The target was a DUF4911 domain-containing protein from Halanaerobium, possibly just one domain of it. Its binding site was a largely helical surface, with aromatic and aliphatic side chains among polar and charged ones. No binder described here was made or tested, and all structures and binding effects were computed.

Target sequence: MENTLKLRYKVDPKQINYIDMIIKAYEGIGIVNVDHDKKGEIWIDVTRGTKKEVKAVMEDLGKQFTVELISEP

Starting antibody Fv: VH: QVELVQSGAEVKKPGESLKISCKGSGYTSGIWFIGWVRQAPGKGLEWMGIIFLILPRSRYSPSFQGQVTISADKSISTAYLQWSSLKASDTAMYYCATFVFSPEQKDYWGQGTLVTVSS VL: DIALTQPASVSGSPGQSITISCTGTSSDVGGYNLVSWYQQHPGKAPKLMIYDDSNRLSGVSNRFSGSKSGNTASLTISGLQAEDEADYYCSSTEDYLTNVVFGGGTKLTVL

Structure prediction before any mutation:
Amino acid sequence: MENTLKLRYKVDPKQINYIDMIIKAYEGIGIVNVDHDKKGEIWIDVTRGTKKEVKAVMEDLGKQFTVELISEP
Amino acid sequence: QVELVQSGAEVKKPGESLKISCKGSGYTSGIWFIGWVRQAPGKGLEWMGIIFLILPRSRYSPSFQGQVTISADKSISTAYLQWSSLKASDTAMYYCATFVFSPEQKDYWGQGTLVTVSS
Amino acid sequence: DIALTQPASVSGSPGQSITISCTGTSSDVGGYNLVSWYQQHPGKAPKLMIYDDSNRLSGVSNRFSGSKSGNTASLTISGLQAEDEADYYCSSTEDYLTNVVFGGGTKLTVL
Repeated sequence: MENTLKLRYKVDPKQINYIDMIIKAYEGIGIVNVDHDKKGEIWIDVTRGTKKEVKAVMEDLGKQFTVELISEP
Repeated sequence: QVELVQSGAEVKKPGESLKISCKGSGYTSGIWFIGWVRQAPGKGLEWMGIIFLILPRSRYSPSFQGQVTISADKSISTAYLQWSSLKASDTAMYYCATFVFSPEQKDYWGQGTLVTVSS
Repeated sequence: DIALTQPASVSGSPGQSITISCTGTSSDVGGYNLVSWYQQHPGKAPKLMIYDDSNRLSGVSNRFSGSKSGNTASLTISGLQAEDEADYYCSSTEDYLTNVVFGGGTKLTVL
């Protein structure tokens, strides 16, 4: 199964734990990883089946604080 | 300042339906879930369940699965707790609550809705 | 399923320290469950005091401290004051707010 896709975001660093909690609460839609070398950068491992849901969650959070999609496959 | 405001007290008879509400207000936009807690008169706290507001999804404590419905308005500002057929044992204070993670981690509670179910 | 046992009541005099225990009865307490402590004055909603076993919420007095050892969590209140008289509940959660269990509550009386 090849199908873990990486959505990369630049976010407010203070919100990373909050984002992680939210993504986890949706039971398996993604896994948040912190890029420890680049402040505020994370990637979220998703599948083709969960990519749309994770993007929707992140877009809604972007109404409240900085959430910038950097790249997606 | 976040505030959760609940609907007013209810006096009902067994078998009646009821829907109570919890409306969020304030300048902070950090509310993305609402949890419900029951407290029967003179008793302790019981977790009932939660609703996540961004992609609405309800989760229930095993003791309350199938006993109540937790829902929300499309607006992230209002959550509901609903019974299709009340029992006397549903007599309790019902609180809604949330937790805001940023920038200061803080819980917020509604004032409570007293539901009295009696013959 | 997790069941949390608290003493029904504790008491102390002003200035003393008291400890309220919260003991899990489940053999599954494999160490990932995080304990919170809530204070509730009569007629009021609960208020979170301690989360993640030992972290005080902002604005909570440093007289309140939480700890955990094995299957027992403890809330310690030092320098007891009259306004500390309230009911105290521990809670434990497995899945980030999705399965929360409260203890039965402890009534603290300040003599």

The prefixes H: and L: mark the binder's heavy and light chains, and unprefixed residues belong to the target. Numbering runs sequentially along each chain. Each design was built on and compared with the best so far, called the reference, which at first was the starting Fv.

The first design changed L:Leu34 to Tyr in CDR-L1, where the leucine had no stable contact with the target. The prediction was essentially no effect on binding. The tyrosine made no stable contact either, so the position probably lay outside the interface.

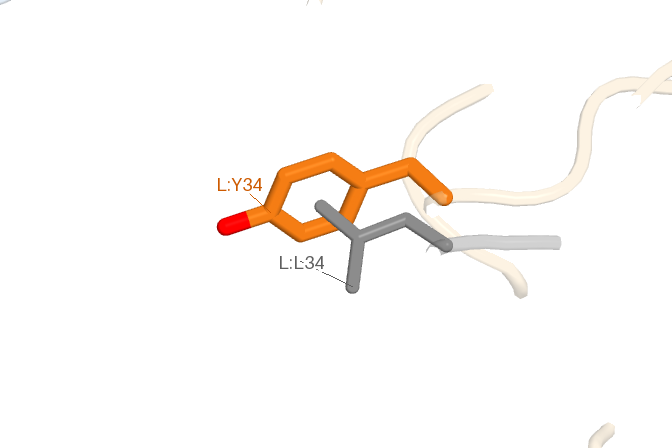
L:Leu34 to Tyr, with the old side chain gray and the new one orange; target residues, blue in close-ups, were too distant to draw. Throughout, dashed lines are the polar contacts of just the one model drawn; the text counts only contacts that most of the models share.

L:Tyr96 to Val replaced a CDR-L3 ring that rested on Met21 and Lys24. The variant was expected to bind about as well as the reference. Valine only grazed Met21 and Ala25, suggesting that the ring's packing contributed little.

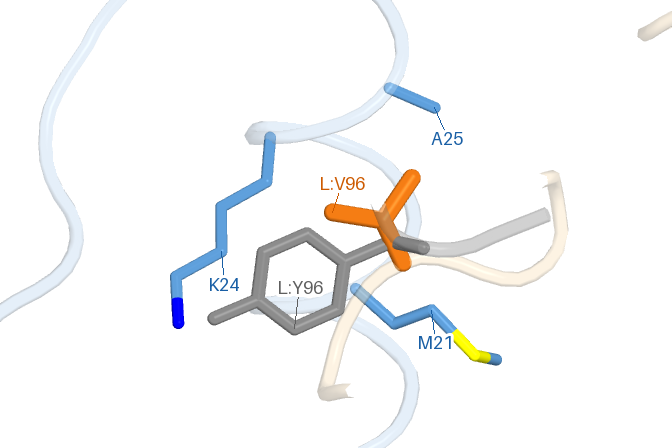
L:Tyr96 to Val, with Met21, Lys24 and Ala25.

In CDR-H2, H:Leu55 to Asn altered a side chain lying against Tyr26, Glu53 and Val57. The mutation loosened the modelled grip on the target. No reliable pose emerged, so the loss of hydrophobic packing was only a plausible cause.

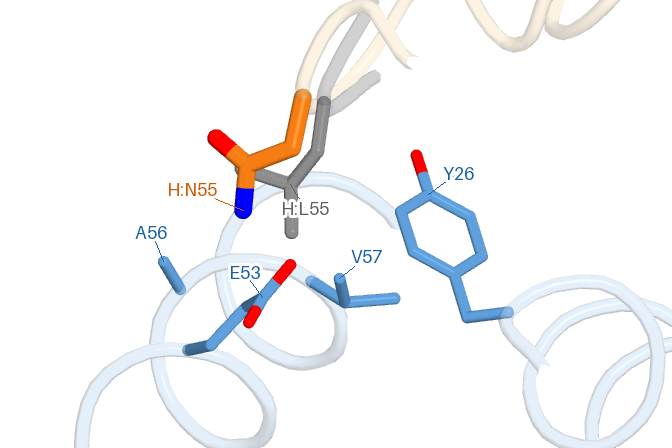
H:Leu55 to Asn, with Tyr26, Glu53, Ala56 and Val57.

H:Leu55 to Asp replaced the same leucine with an acid. The prediction was reduced binding. The pose was again uncertain, but a carboxylate would presumably sit poorly between nonpolar Val57 and acidic Glu53.

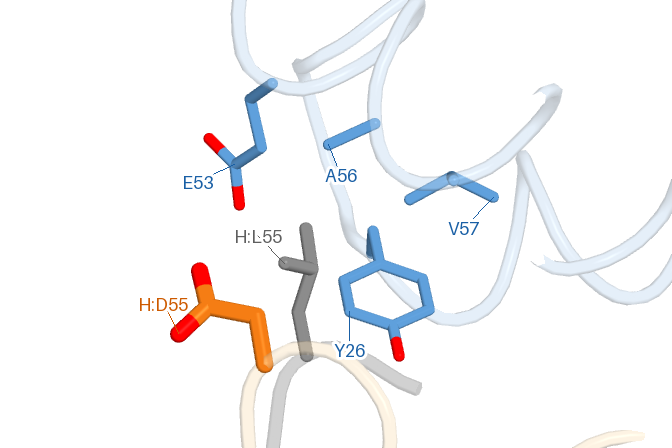
H:Leu55 to Asp, with Tyr26, Glu53, Ala56 and Val57.

H:Leu53 to Arg changed a CDR-H2 residue that only brushed Tyr26. This variant was predicted to be about as able to bind as before. Arginine formed a salt bridge with Asp60, and H:Ser29 met Lys63, but the cost of desolvating the charges may have cancelled any benefit. The starting Fv remained the reference.

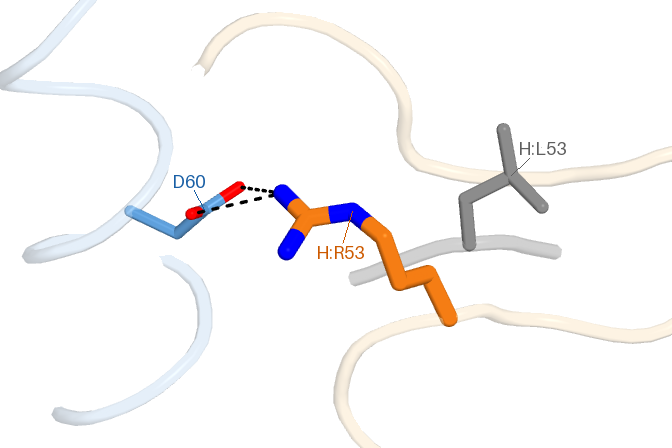
H:Leu53 to Arg, with Asp60.

H:Trp32 to Thr removed a bulky CDR-H1 ring from Tyr18 and Ile22. It improved the computed grip, and the design became the reference. Threonine hydrogen-bonded to Gln64 and the pose shifted: H:Phe33 reached Ile22, H:Arg59 bonded to the Ala25 backbone, and H:Leu55 left Val57. The smaller residue probably let the neighbouring loops settle more favorably.

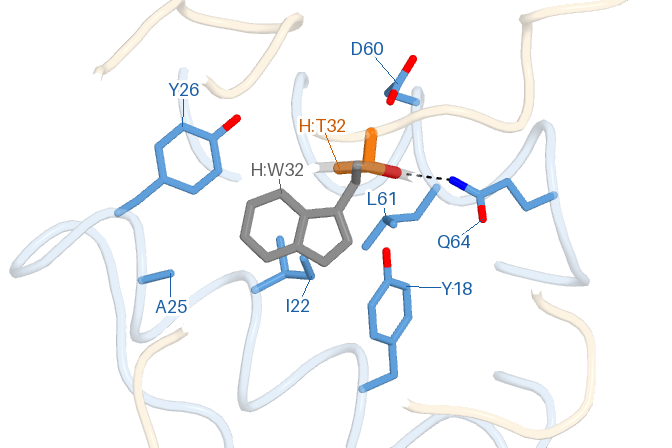
H:Trp32 to Thr, with target residues including Tyr18, Ile22 and Gln64.

Next came L:Tyr96 to Ile, at a ring that now lay on Lys24 and Ala25. Predicted binding hardly changed, and the reference stood. Isoleucine leaned on Met21 instead, another sign that this position tolerated different nonpolar contacts.

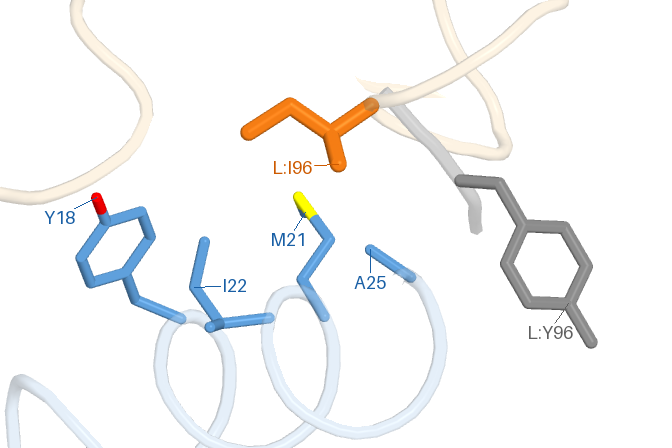
L:Tyr96 to Ile, with the old binder overlaid on the new pose near Tyr18, Met21, Ile22 and Ala25.

H:Thr32 to Asn exchanged the residue bonded to Gln64. The variant was expected to be less able to bind. Asparagine hydrogen-bonded to Tyr18 and touched Ile22, while a backbone bond to Tyr26 passed from H:Ile54 to H:Leu55 and both gained contact with Val57. These contacts did not readily explain the decline.

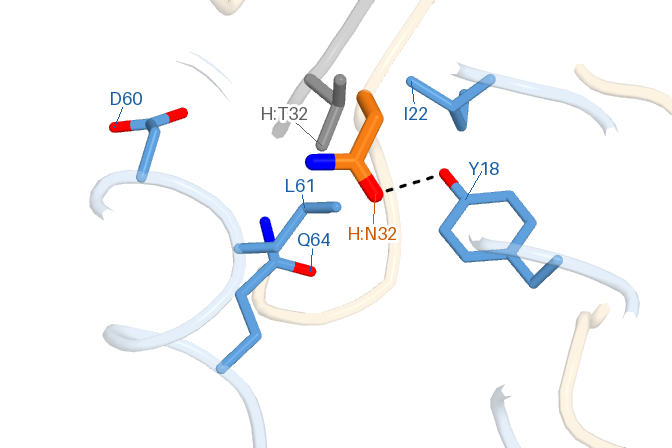
H:Thr32 to Asn, with Tyr18, Ile22, Asp60, Leu61 and Gln64.

H:Phe101 to Tyr added a hydroxyl to a CDR-H3 ring packed against Tyr18 and Met21. It left the modelled grip much the same and was not kept. The new ring lay against Gln15 and Tyr18, apparently an even trade.

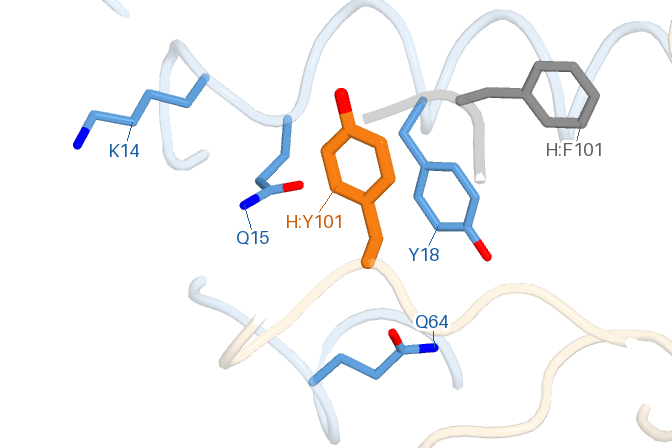
H:Phe101 to Tyr, with the old binder overlaid on the new pose near Lys14, Gln15, Tyr18 and Gln64.

H:Phe52 to Leu replaced a CDR-H2 ring touching Ile22, Ala25 and Tyr26. The prediction was greatly enhanced binding, and this became the reference. Leucine kept Ala25 and Tyr26, while H:Ile54 gained Val57 and Leu61 and the H:Leu55 backbone bonded to Tyr26. H:Thr32 lost its bond to Gln64, and H:Phe33 left Ile22. A smaller hydrophobic side chain likely allowed the whole loop to seat more closely.

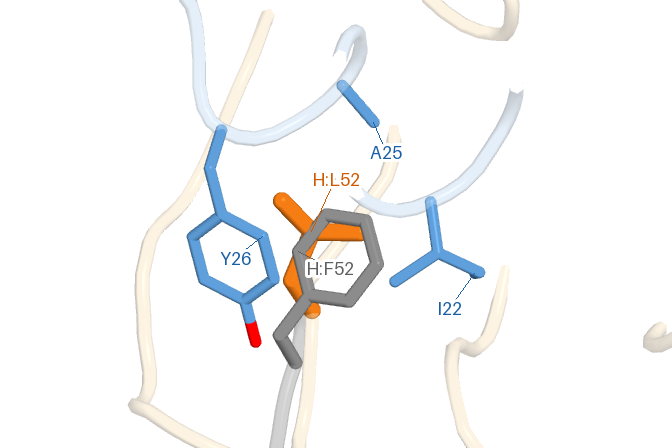
H:Phe52 to Leu, with Ile22, Ala25 and Tyr26.

In CDR-L3, L:Leu97 to Asp changed a residue resting on Met21. The variant was predicted to be far less able to bind. Aspartate scarcely reached Met21, L:Tyr96 left Lys24, and H:Ser102 lost its hydrogen bond to the Gln64 backbone. A charge facing this nonpolar patch probably unsettled the wider interface.

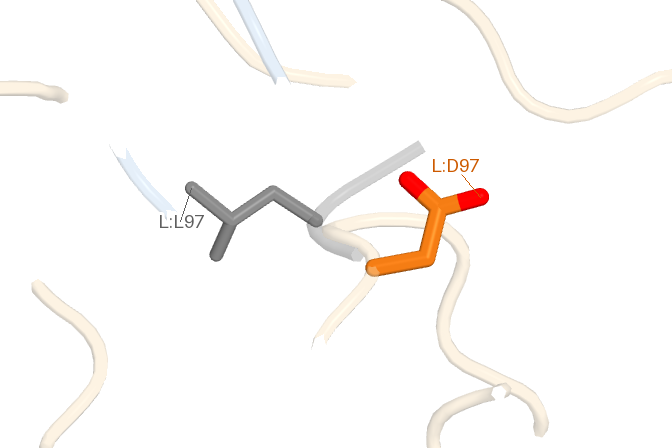
L:Leu97 to Asp, with the old binder overlaid on the new pose and no target residue near enough to draw.

H:Arg59 to Asn shortened a side chain that bonded to the Ala25 backbone and lay along Glu27 in a salt bridge. The mutation loosened the computed grip. Asparagine kept the backbone bond but lost Glu27, and H:Phe101 traded Met21 for Gln15. The missing charge pair was the likeliest cause.

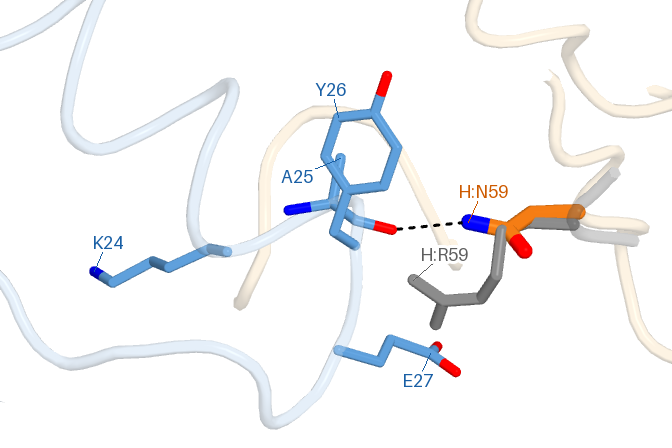
H:Arg59 to Asn, with Lys24, Ala25, Tyr26 and Glu27.

H:Ile54 to Tyr enlarged a residue that packed against Val57, Asp60 and Leu61 and bonded through its backbone to Tyr26. The prediction was reduced binding. Tyrosine touched Ala56, Val57 and Asp60 but lost Leu61 and the Tyr26 bond, although H:Thr32 gained contacts with Ile22 and Gln64. The ring was probably too large to sit where isoleucine had.

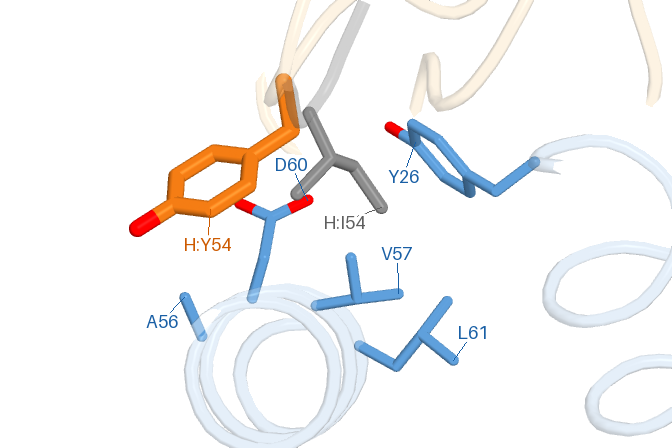
H:Ile54 to Tyr, with Tyr26, Ala56, Val57, Asp60 and Leu61.

H:Leu52 to Ser put a small polar residue where leucine met Ala25 and Tyr26. The variant was expected to bind far more weakly. Serine touched and hydrogen-bonded to Tyr26, H:Phe33 moved onto Ala25 and Tyr26, and H:Gln105 bonded to Tyr18, but H:Ile54 lost both Tyr26 and Leu61. The position seemed to need moderate nonpolar bulk, of which serine offered too little and phenylalanine too much.

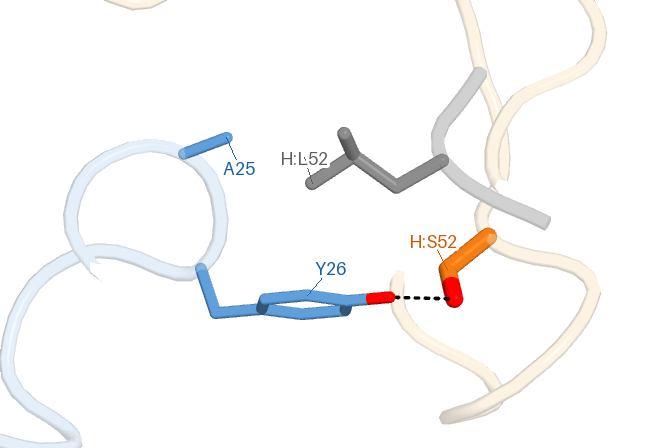
H:Leu52 to Ser, with Ala25 and Tyr26.

L:Leu97 to Val trimmed the side chain on Met21. It left the modelled grip about unchanged, and leucine stayed. Valine packed against Ala25 instead, and L:Tyr96 left Lys24. Taken with the aspartate result, this suggested that nonpolar character mattered more here than exact shape.

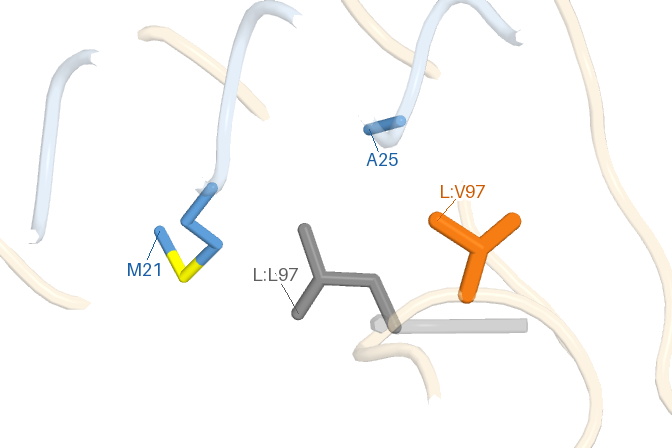
L:Leu97 to Val, with Met21 and Ala25.

H:Leu55 to Ile altered a residue that now touched Tyr26, Glu53 and Val57 and bonded to Tyr26 through its backbone. The prediction was no appreciable effect on binding, so the reference stood. Isoleucine kept all these contacts, consistent with a need for hydrophobic packing that asparagine and aspartate could not meet.

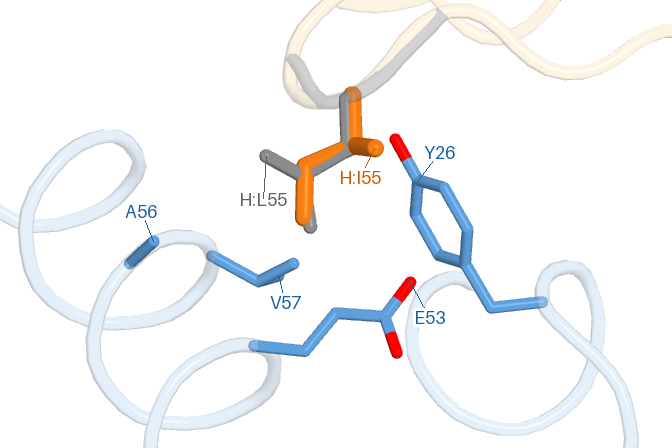
H:Leu55 to Ile, with Tyr26, Glu53, Ala56 and Val57.

H:Phe101 to Ser removed the ring lying against Tyr18 and Met21. The variant was predicted to be better able to bind and became the reference. Serine still touched Tyr18 and hydrogen-bonded to Gln15 through both backbone and side chain. H:Phe33 also gained Ile22, H:Phe99 gained Tyr18, and L:Leu97 gained Ala25. The small hydroxyl-bearing residue probably suited Gln15 while making room for others to pack.

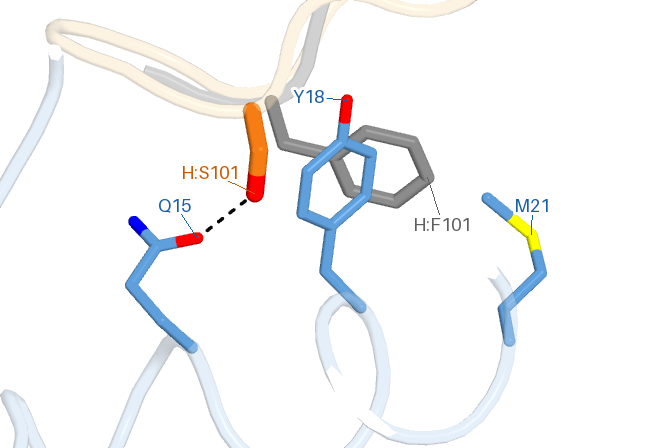
H:Phe101 to Ser, with Gln15, Tyr18 and Met21.

H:Ser101 to Met replaced that partner of Gln15 and Tyr18 with a longer, nonpolar residue. It loosened the computed grip. Methionine touched both but hydrogen-bonded to neither, a loss that a new bond from the H:Gly30 backbone to Gln64 apparently did not offset.

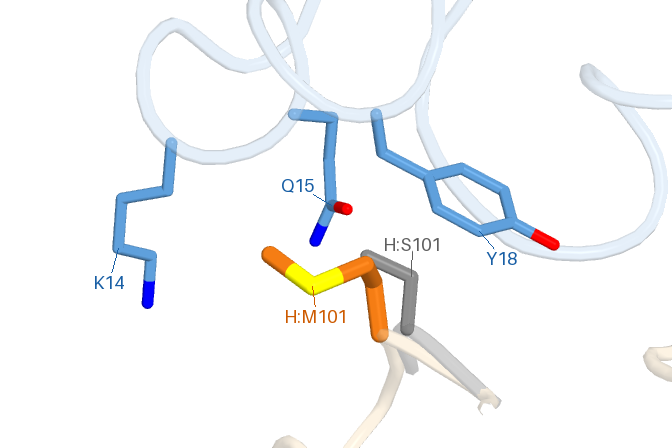
H:Ser101 to Met, with Lys14, Gln15 and Tyr18.

The best design overall carried H:Trp32 to Thr, H:Phe52 to Leu and H:Phe101 to Ser. It was predicted to bind far better than the starting Fv, and its interface was modelled with confidence.

Final sequence: VH: QVELVQSGAEVKKPGESLKISCKGSGYTSGITFIGWVRQAPGKGLEWMGIILLILPRSRYSPSFQGQVTISADKSISTAYLQWSSLKASDTAMYYCATFVSSPEQKDYWGQGTLVTVSS VL: DIALTQPASVSGSPGQSITISCTGTSSDVGGYNLVSWYQQHPGKAPKLMIYDDSNRLSGVSNRFSGSKSGNTASLTISGLQAEDEADYYCSSTEDYLTNVVFGGGTKLTVL

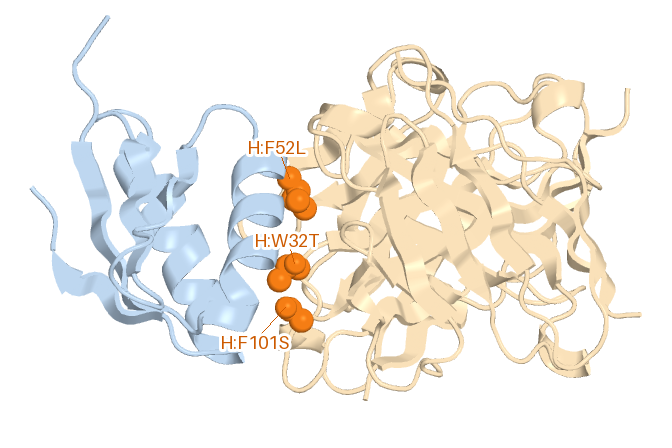
The final complex, with the target pale blue, the binder pale orange and the mutated side chains as orange spheres.

The predictions favored a binder anchored by CDR-H2, with medium-sized aliphatic side chains around Tyr26: H:Leu52 on Ala25 and Tyr26, H:Ile54 on Val57, Asp60 and Leu61, and leucine or isoleucine at H:55. Arginines met the nearby acids, H:Arg59 pairing with Glu27 and H:Arg57, which was never varied, with Glu53. Near Tyr18, small hydroxyl-bearing residues were preferred, with H:Thr32 ultimately bonded to Tyr18 and H:Ser101 to Gln15. The patch at Met21 and Ala25 suited a nonpolar residue at L:97, whereas L:34, L:96 and H:53 tolerated the mutations tried. The predictions argued against large rings at H:32, H:52, H:54 and H:101, polar or acidic replacements at H:52, H:55 and L:97, asparagine at H:32 or H:59, and methionine at H:101.